Substitutions in an antibody Fv modelled against a Phenylobacterium DUF736 protein

The target was a DUF736 domain-containing protein from Phenylobacterium sp., or possibly one domain of it.

Target sequence: MTILGHFTQAGEDYAGAVRTLSLSADLRFVRAPSENERAPSHRVMTGEAECGAAWLSQDEACVLNVRLDDPSWPEPVRARLVRGRGDDLLLVWRRPAPE

Starting Fv: VH: EVKLHQSGAELVNPGASVKISCKAPGYYFDFIYIEWVKQRPGHGLEWIGEIEIDRGRANYNEKFKDKATFTADTSSNTAYMQLSSLTSDDSAVYYCAKDFLWYWGQGTTVTVSS VL: DIELTQSPSSMYASLGERVTITCKASQDIEYIDNWFQQKPGKSPKTLIYHTDVLMDGVPSRFSGSGSGQDYSLIISSLEFEDMGIYYCLQEGSSPDTFGGGTKLELK

Co-folded model of the target and the binder:
Amino acid sequence: MTILGHFTQAGEDYAGAVRTLSLSADLRFVRAPSENERAPSHRVMTGEAECGAAWLSQDEACVLNVRLDDPSWPEPVRARLVRGRGDDLLLVWRRPAPE
Amino acid sequence: EVKLHQSGAELVNPGASVKISCKAPGYYFDFIYIEWVKQRPGHGLEWIGEIEIDRGRANYNEKFKDKATFTADTSSNTAYMQLSSLTSDDSAVYYCAKDFLWYWGQGTTVTVSS
Amino acid sequence: DIELTQSPSSMYASLGERVTITCKASQDIEYIDNWFQQKPGKSPKTLIYHTDVLMDGVPSRFSGSGSGQDYSLIISSLEFEDMGIYYCLQEGSSPDTFGGGTKLELK
Repeated sequence: MTILGHFTQAGEDYAGAVRTLSLSADLRFVRAPSENERAPSHRVMTGEAECGAAWLSQDEACVLNVRLDDPSWPEPVRARLVRGRGDDLLLVWRRPAPE
Repeated sequence: EVKLHQSGAELVNPGASVKISCKAPGYYFDFIYIEWVKQRPGHGLEWIGEIEIDRGRANYNEKFKDKATFTADTSSNTAYMQLSSLTSDDSAVYYCAKDFLWYWGQGTTVTVSS
Repeated sequence: DIELTQSPSSMYASLGERVTITCKASQDIEYIDNWFQQKPGKSPKTLIYHTDVLMDGVPSRFSGSGSGQDYSLIISSLEFEDMGIYYCLQEGSSPDTFGGGTKLELK
């Protein structure tokens, strides 16, 4: 797995940053309750802009399934927010298979 | 608890093909990567490759690219691995797993008769 | 491909003994992705990920450490239920590769 960034929990929200060779962004995962079970549990925010969505995971070690998107990307990035050491949370990613 | 259910044991002839299924729980927009692993007695564990169930995109270990073919059915949340041109070296237990190999199926024993 | 060399390949240990299993990578890696336990006739079970993070429900007597090429799984006080085969895994470089395994048996 590849680590894109580190996050911490603040109430029902999460905050941290993505830091890669070409990507540097502060992100917030903001709780967005909905009666629709299929709707995202969280919105992904960079400043005031929405740049993705996240869903609560059914897995014990995985906290959120995360979808990030940017107009300059050929497709959305799919990542997982997982527990790390202590209070640290890791945003992890796997390179998708070739088309 | 996450559970992956694999198809039952297979006894097959040399030169034949076999197709193993792996059904994953998940319908809440869970991103599912199914990984496949081979285990032979005395040979440890070998990573065969992976498939994204919803996109159907597969990534193979070069060692297995001519042996294994992955497919998926998103409506049933099931991944499949087909092994072709079977030989005695293909006799093994095959596992599916998800989430960076954190959660494993029960295994499928393939026995290639001589 | 990154080779993971586990030591020892097998061992006997007594209840209450401290057990150390090592995993050496053929080149520097940032972390070991998983340590698995496999009991006879069962599928592997993840104990530790990201070098030293315990999966939920794994007893605190298990720990992991390491950096670079050298990683270890430690059982601080062996219990009967800890018998089985232990594997390390790296996923940082494709293909994913496993250590050769360490069989742990009660003396």

The target site combined strands bearing Arg78, Arg80, Val82 and Val92 with the N-terminal Met1, an acidic loop around Asp59 and a tail running from Arg94 to Glu99. All structures and binding effects described here were computed, not measured. Residues are numbered sequentially along each chain, not by an antibody convention. Each mutant was built from and compared with the working design, the best obtained up to that point.

1. The first mutant combined heavy-chain Tyr28Trp with light-chain Tyr31Phe + Tyr49Thr. Tyr28 had no steady contact, while Tyr31 and Tyr49 hydrogen-bonded to the backbone of target Met1 and Arg83, respectively. Predicted affinity fell sharply. The complex could not be modelled reliably, so no contacts were available to explain the loss.

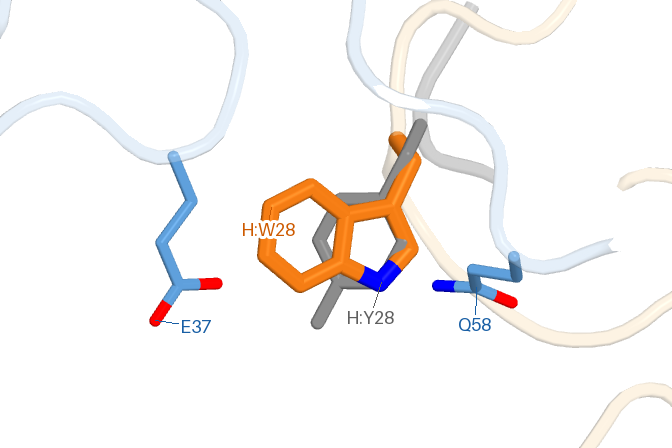
Heavy-chain Tyr28Trp with target Glu37 and Gln58; close-ups show the old side chain in gray, the new one in orange and target residues in blue. Each close-up shows one of several predicted models, with close polar atoms joined by dashes; some don't hold up in repeat predictions, and the text doesn't count them.

2. Heavy-chain Asn59Gly + Asp99Ser was paired with light-chain Gly92Gln. Asn59 grazed target Ala97, and Gly92 had no lasting partner. Asp99 formed a salt bridge with target Arg80 but lay close to the like-charged target Asp59. Predicted affinity rose substantially, and this became the working design. Ser99 hydrogen-bonded to target Asp59, heavy-chain Trp47 and Glu50 engaged target Ala97, and Gln92 brushed target Met1. Relief of charge repulsion and extra room for the target's tail may both have contributed.

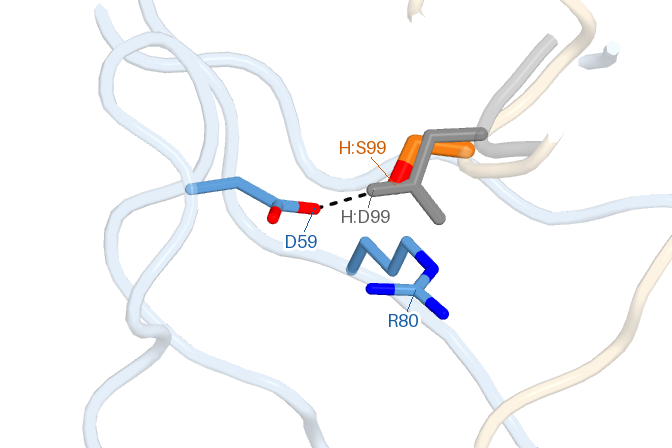
Heavy-chain Asp99Ser with target Asp59 and Arg80.

3. Heavy-chain Asp54Glu + Gly59Met accompanied light-chain Glu91Tyr. Asp54 and Glu91 formed salt bridges with target Arg78 and Arg94, respectively, and Gly59 skimmed the tail. The mutant was expected to be a much weaker binder. Glu54 kept its bridge, while Tyr91 traded its bridge for packing against target Met1 and Arg94. Met59 lay against target Ala97, which lost its contacts with heavy-chain Trp47 and Glu50, suggesting that the added side chain displaced the tail.

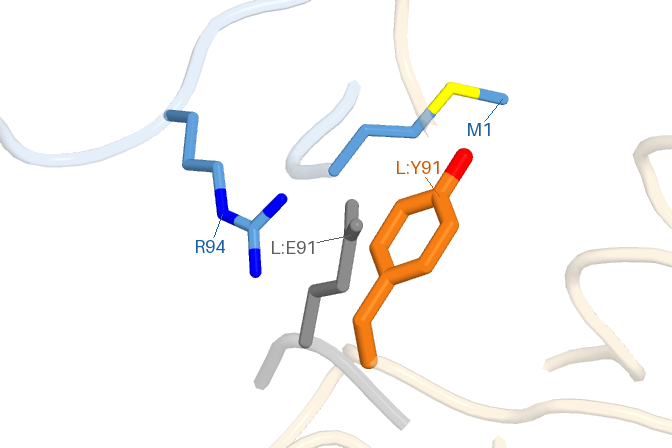
Light-chain Glu91Tyr with target Met1 and Arg94.

4. Heavy-chain Ala58Val + Tyr103Met was joined by light-chain Asp96Asn. Ala58 grazed target Glu99, and Asp96 paired with target Arg94. Tyr103 rested on target Asp59 and hydrogen-bonded to the backbone of target Ala61. Predicted affinity decreased. Met103 and Asn96 retained only marginal contact, and a backbone hydrogen bond between heavy-chain Tyr60 and target Pro98 disappeared. Val58 may have disturbed the adjacent tail, although the lost polar contacts offered another explanation.

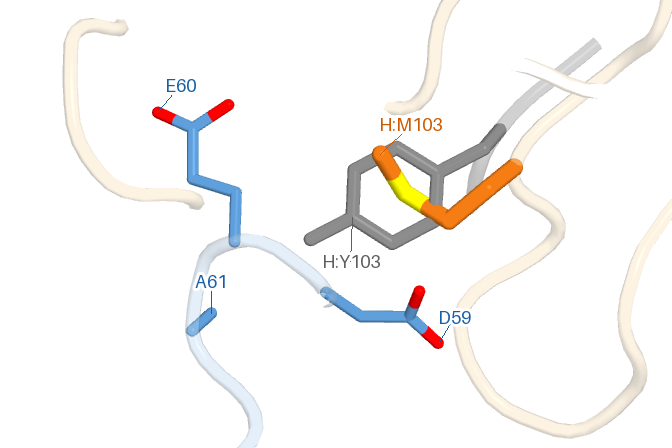
Heavy-chain Tyr103Met with target Asp59, Glu60 and Ala61.

5. This mutant carried heavy-chain Phe100Trp + Trp102Leu and light-chain Glu91Val. Phe100 lay against target Met1, Arg80, Val92 and Arg94, Trp102 covered target Met1, Ala61 and Val82, and Glu91 bridged to target Arg94. Predicted affinity was essentially unchanged, and the working design was retained. Trp100 kept the phenylalanine's partners, Leu102 largely withdrew, and Val91 made a backbone hydrogen bond to target Arg94. New light-chain packing on the target's Met1 and acidic loop may have offset the losses.

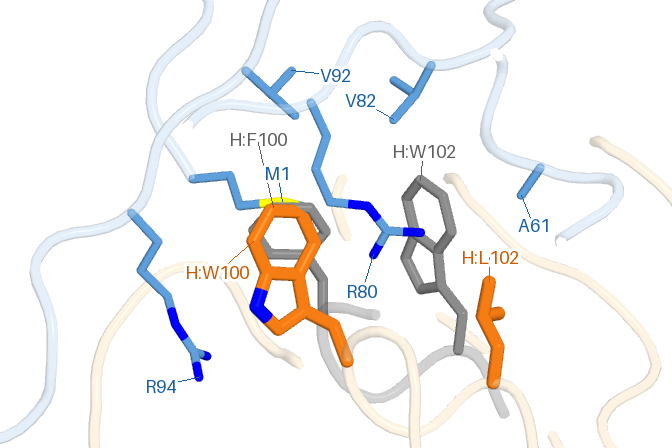
Heavy-chain Phe100Trp + Trp102Leu with target Met1, Ala61, Arg80, Val82, Val92 and Arg94.

6. Heavy-chain Tyr27His + Glu35Gln + Tyr103Lys altered a backbone hydrogen-bond partner of target Gln58, a salt-bridge partner of target Arg94 and the ring on the acidic loop, respectively. Predicted affinity held roughly steady, and the substitutions were not kept. His27 packed against target Gln58, while Gln35 and Lys103 made only glancing contacts. Target Arg94 had other acidic partners, which plausibly made one dispensable. Tyr103 also appeared replaceable.

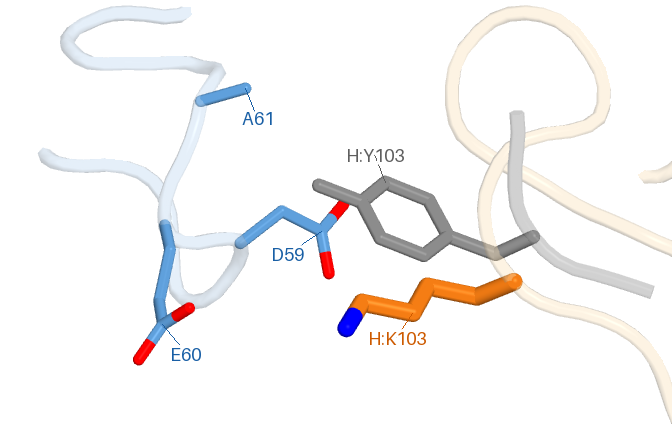
Heavy-chain Tyr103Lys with target Asp59, Glu60 and Ala61.

7. Heavy-chain Phe29Asn + Ala58Lys + Lys98Phe came next. Phe29 packed against target Glu37 and Arg38, Ala58 bordered the tail, and Lys98 formed a salt bridge with target Asp59. A weaker binder was predicted. All three new residues made only faint contact, Lys58 forming no bridge with nearby target Glu99. Losing both aromatic packing and a complementary charge was a likely cause.

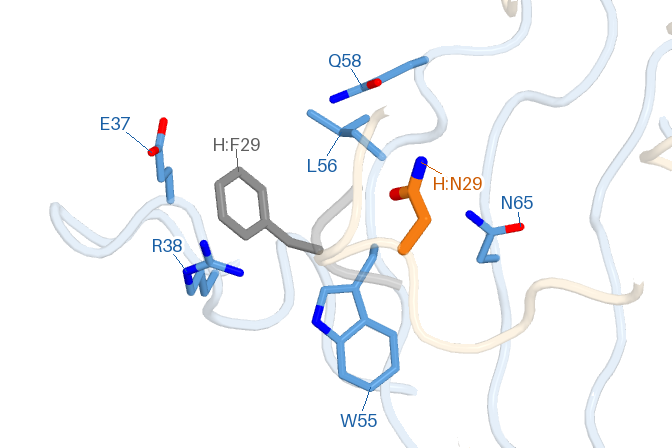
Heavy-chain Phe29Asn with target Glu37, Arg38, Trp55, Leu56, Gln58 and Asn65.

8. Heavy-chain Tyr27Asp + Ala58Phe + Tyr103Ile replaced residues contacting target Gln58, Glu99, and Asp59 with Ala61, respectively. Predicted affinity fell. Ile103 still rested on target Asp59 but lacked the hydrogen bond, while Asp27 and Phe58 hardly engaged the target. Since positions 27 and 103 had tolerated change in mutant 6, enlargement of Ala58 was one suspect. Placing an aspartate near the acidic loop was another.

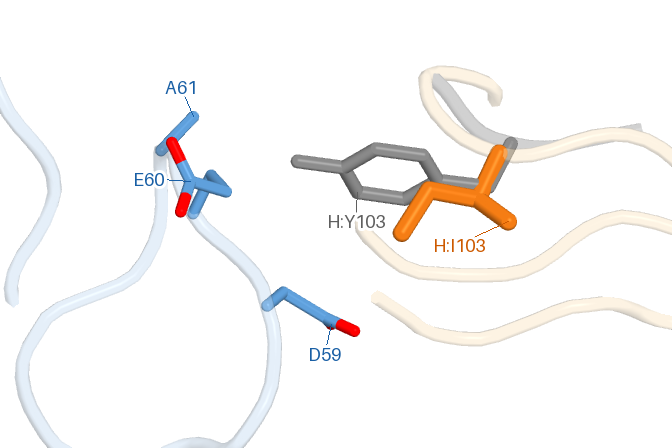
Heavy-chain Tyr103Ile with target Asp59, Glu60 and Ala61.

9. In heavy-chain Asp30Gln + Ser99His + Phe100Glu, the original residues contacted target Trp55 and Asn65, target Asp59, and the target patch around Val92, respectively. Predicted affinity decreased markedly. Gln30 and His99 lost their predecessors' hydrogen bonds. Glu100 gained a salt bridge with target Arg80, but heavy-chain Trp102 lost its packing on target Met1, Ala61 and Val82. A charge on this partly nonpolar surface, beside a bulkier residue 99, may have rearranged CDR-H3.

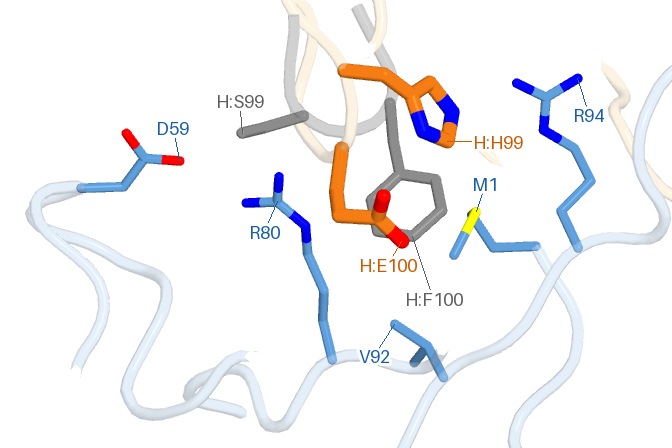
Heavy-chain Ser99His + Phe100Glu with target Met1, Asp59, Arg80, Val92 and Arg94.

10. Heavy-chain Arg57Tyr was combined with light-chain Val53Thr + Asp56Glu. Arg57 held the target's tail through a hydrogen bond to the Ala97 backbone and a salt bridge with Glu99. Val53 lay on target Gly84, and Asp56 sat near the like-charged target Glu60. The result was expected to be a far weaker binder. Thr53 kept its contact and Glu56 merely brushed its neighbour, but Tyr57 released the tail, the most plausible source of the loss.

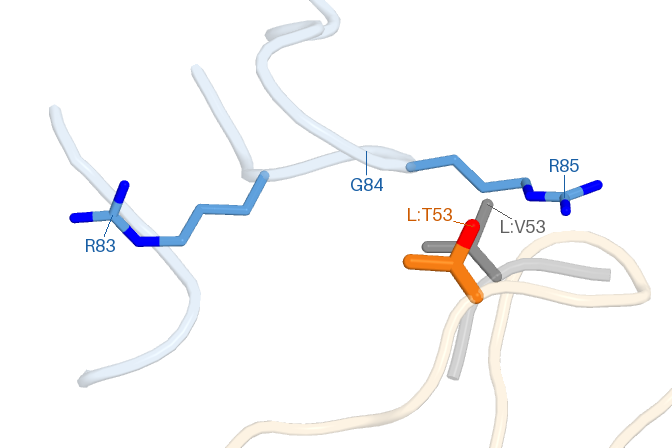
Light-chain Val53Thr with target Arg83, Gly84 and Arg85.

11. Heavy-chain Arg55Trp + Gly59Phe was tested with light-chain Tyr49Phe. Arg55 bridged to target Glu75 and lay against target Arg78, Gly59 adjoined the tail, and Tyr49 bonded to the backbone of target Arg83. Predicted affinity fell steeply. Trp55 lost the bridge, and Phe49 packed against target Met1 and Leu90. Phe59 contacted the tail, but heavy-chain Trp47 and Arg57 lost interactions with target Ala97, again suggesting crowding.

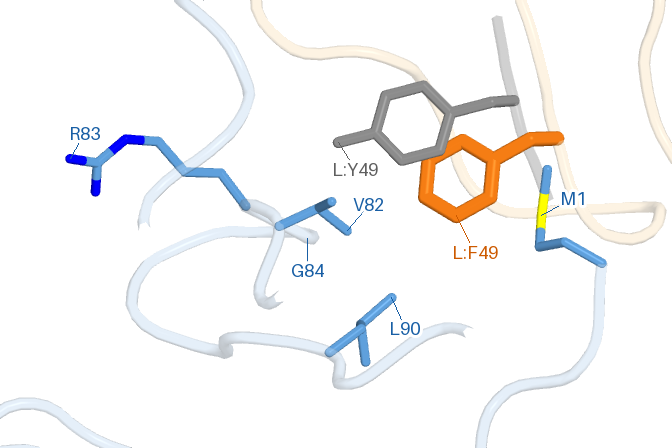
Light-chain Tyr49Phe with target Met1, Val82, Arg83, Gly84 and Leu90.

12. Heavy-chain Phe31Met + Ala58Thr + Gly59Asn changed a ring lying on target Asn65, Val66 and Arg78, and both small residues beside the tail. There was a large decrease in predicted affinity. Met31 shifted to target Arg78 and Ala79, while Thr58 and Asn59 only grazed the tail. With asparagine restored, the contacts of heavy-chain Trp47 and Glu50 with target Ala97 vanished, supporting a role for Gly59 in mutant 2.

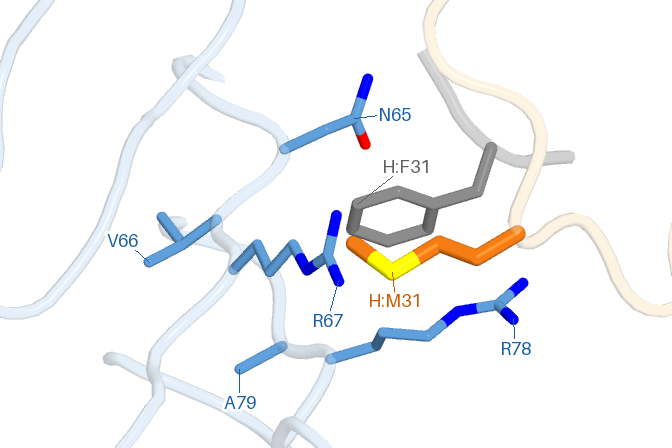
Heavy-chain Phe31Met with target Asn65, Val66, Arg67, Arg78 and Ala79.

13. Heavy-chain Ile32Leu + Arg55Asn accompanied light-chain Tyr31Phe. Ile32 brushed target Arg80, Arg55 lay between target Glu75 and Arg78, and Tyr31 hydrogen-bonded to the backbone of target Met1 and Thr2. Predicted affinity barely moved, so the working design stood. Leu32 remained peripheral, and Phe31 packed against target Met1 and Ile3. Asn55 shed both a salt bridge and a repulsion, which may have cancelled.

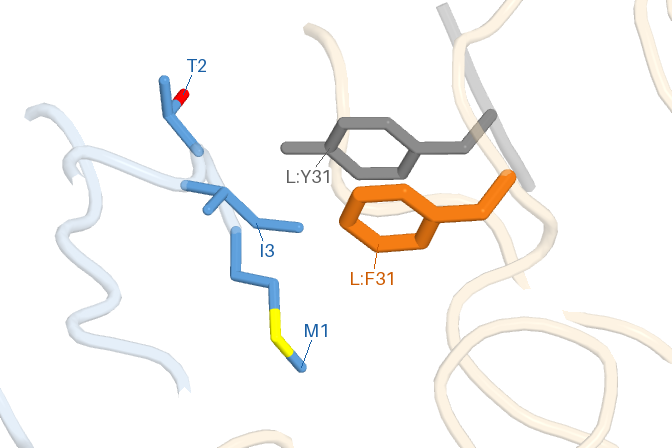
Light-chain Tyr31Phe with target Met1, Thr2 and Ile3.

14. Heavy-chain Phe100Gly was paired with light-chain Tyr49Phe + Val53Ile. Phe100 covered the target's Val92 patch, Tyr49 bonded to the backbone of target Arg83, and Val53 touched target Gly84. Predicted affinity increased, and all three were carried forward. Phe49 settled on target Val82 and Leu90, and Ile53 stayed on target Gly84. Gly100 made little contact, although heavy-chain Ser99 gained a backbone hydrogen bond to target Arg80. Nonpolar packing by the light chain may have outweighed the missing ring.

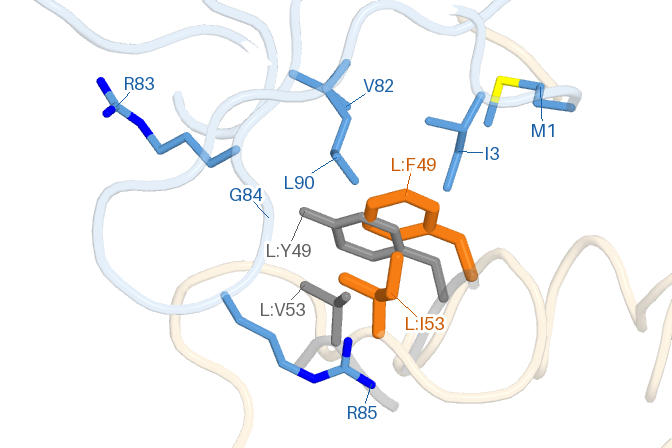
Light-chain Tyr49Phe + Val53Ile with target Met1, Ile3, Val82, Arg83, Gly84, Arg85 and Leu90.

15. Heavy-chain Tyr33Thr + Ser99Asn + Gly100Phe followed. Tyr33 packed against target Pro96, Ser99 bonded to target Asp59 and Arg80, and Gly100 grazed target Arg80. The mutant was expected to be a stronger binder and became the working design. Thr33 only brushed target Arg94, but Phe100 recovered its earlier packing and Asn99 hydrogen-bonded to both target Asp59 and Arg80. A neutral amide can donate and accept hydrogen bonds, which probably suited these oppositely charged neighbours.

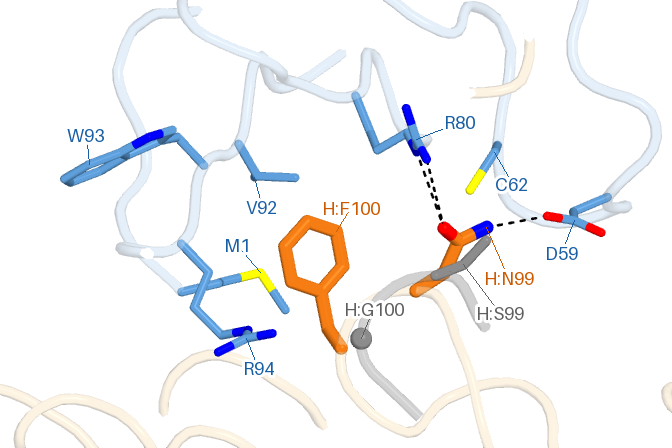
Heavy-chain Ser99Asn + Gly100Phe with target Met1, Asp59, Cys62, Arg80, Val92, Trp93 and Arg94.

Mutant 15 was the best design overall, with a confidently modelled interface and much higher predicted affinity than the start. It carried heavy-chain Tyr33Thr + Asn59Gly + Asp99Asn and light-chain Tyr49Phe + Val53Ile + Gly92Gln.

Final Fv: VH: EVKLHQSGAELVNPGASVKISCKAPGYYFDFITIEWVKQRPGHGLEWIGEIEIDRGRAGYNEKFKDKATFTADTSSNTAYMQLSSLTSDDSAVYYCAKNFLWYWGQGTTVTVSS VL: DIELTQSPSSMYASLGERVTITCKASQDIEYIDNWFQQKPGKSPKTLIFHTDILMDGVPSRFSGSGSGQDYSLIISSLEFEDMGIYYCLQEQSSPDTFGGGTKLELK

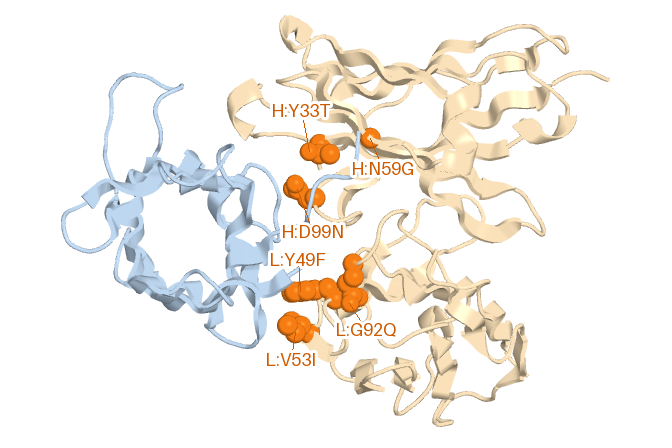
The final complex, with the target in pale blue, the binder in pale orange and side chains differing from the start as orange spheres.

No substitution was tested alone, so individual preferences remain inferences. The predictions favored room for the target's tail, with heavy-chain Gly59 and Ala58 beside it and Arg57 holding it. They favored a small, neutral hydrogen-bonding residue at heavy-chain 99, between target Asp59 and Arg80. Nonpolar side chains suited light-chain 49 and 53, and an aromatic ring suited heavy-chain 100, although glycine was tolerated there. The best design also kept heavy-chain Phe29, Phe31 and Lys98, and acidic partners for target Arg78 and Arg94, though the latter could spare one. The predictions argued against larger residues at heavy-chain 58 and 59, loss of Arg57 and, more tentatively, acidic residues at heavy-chain 99 or 100.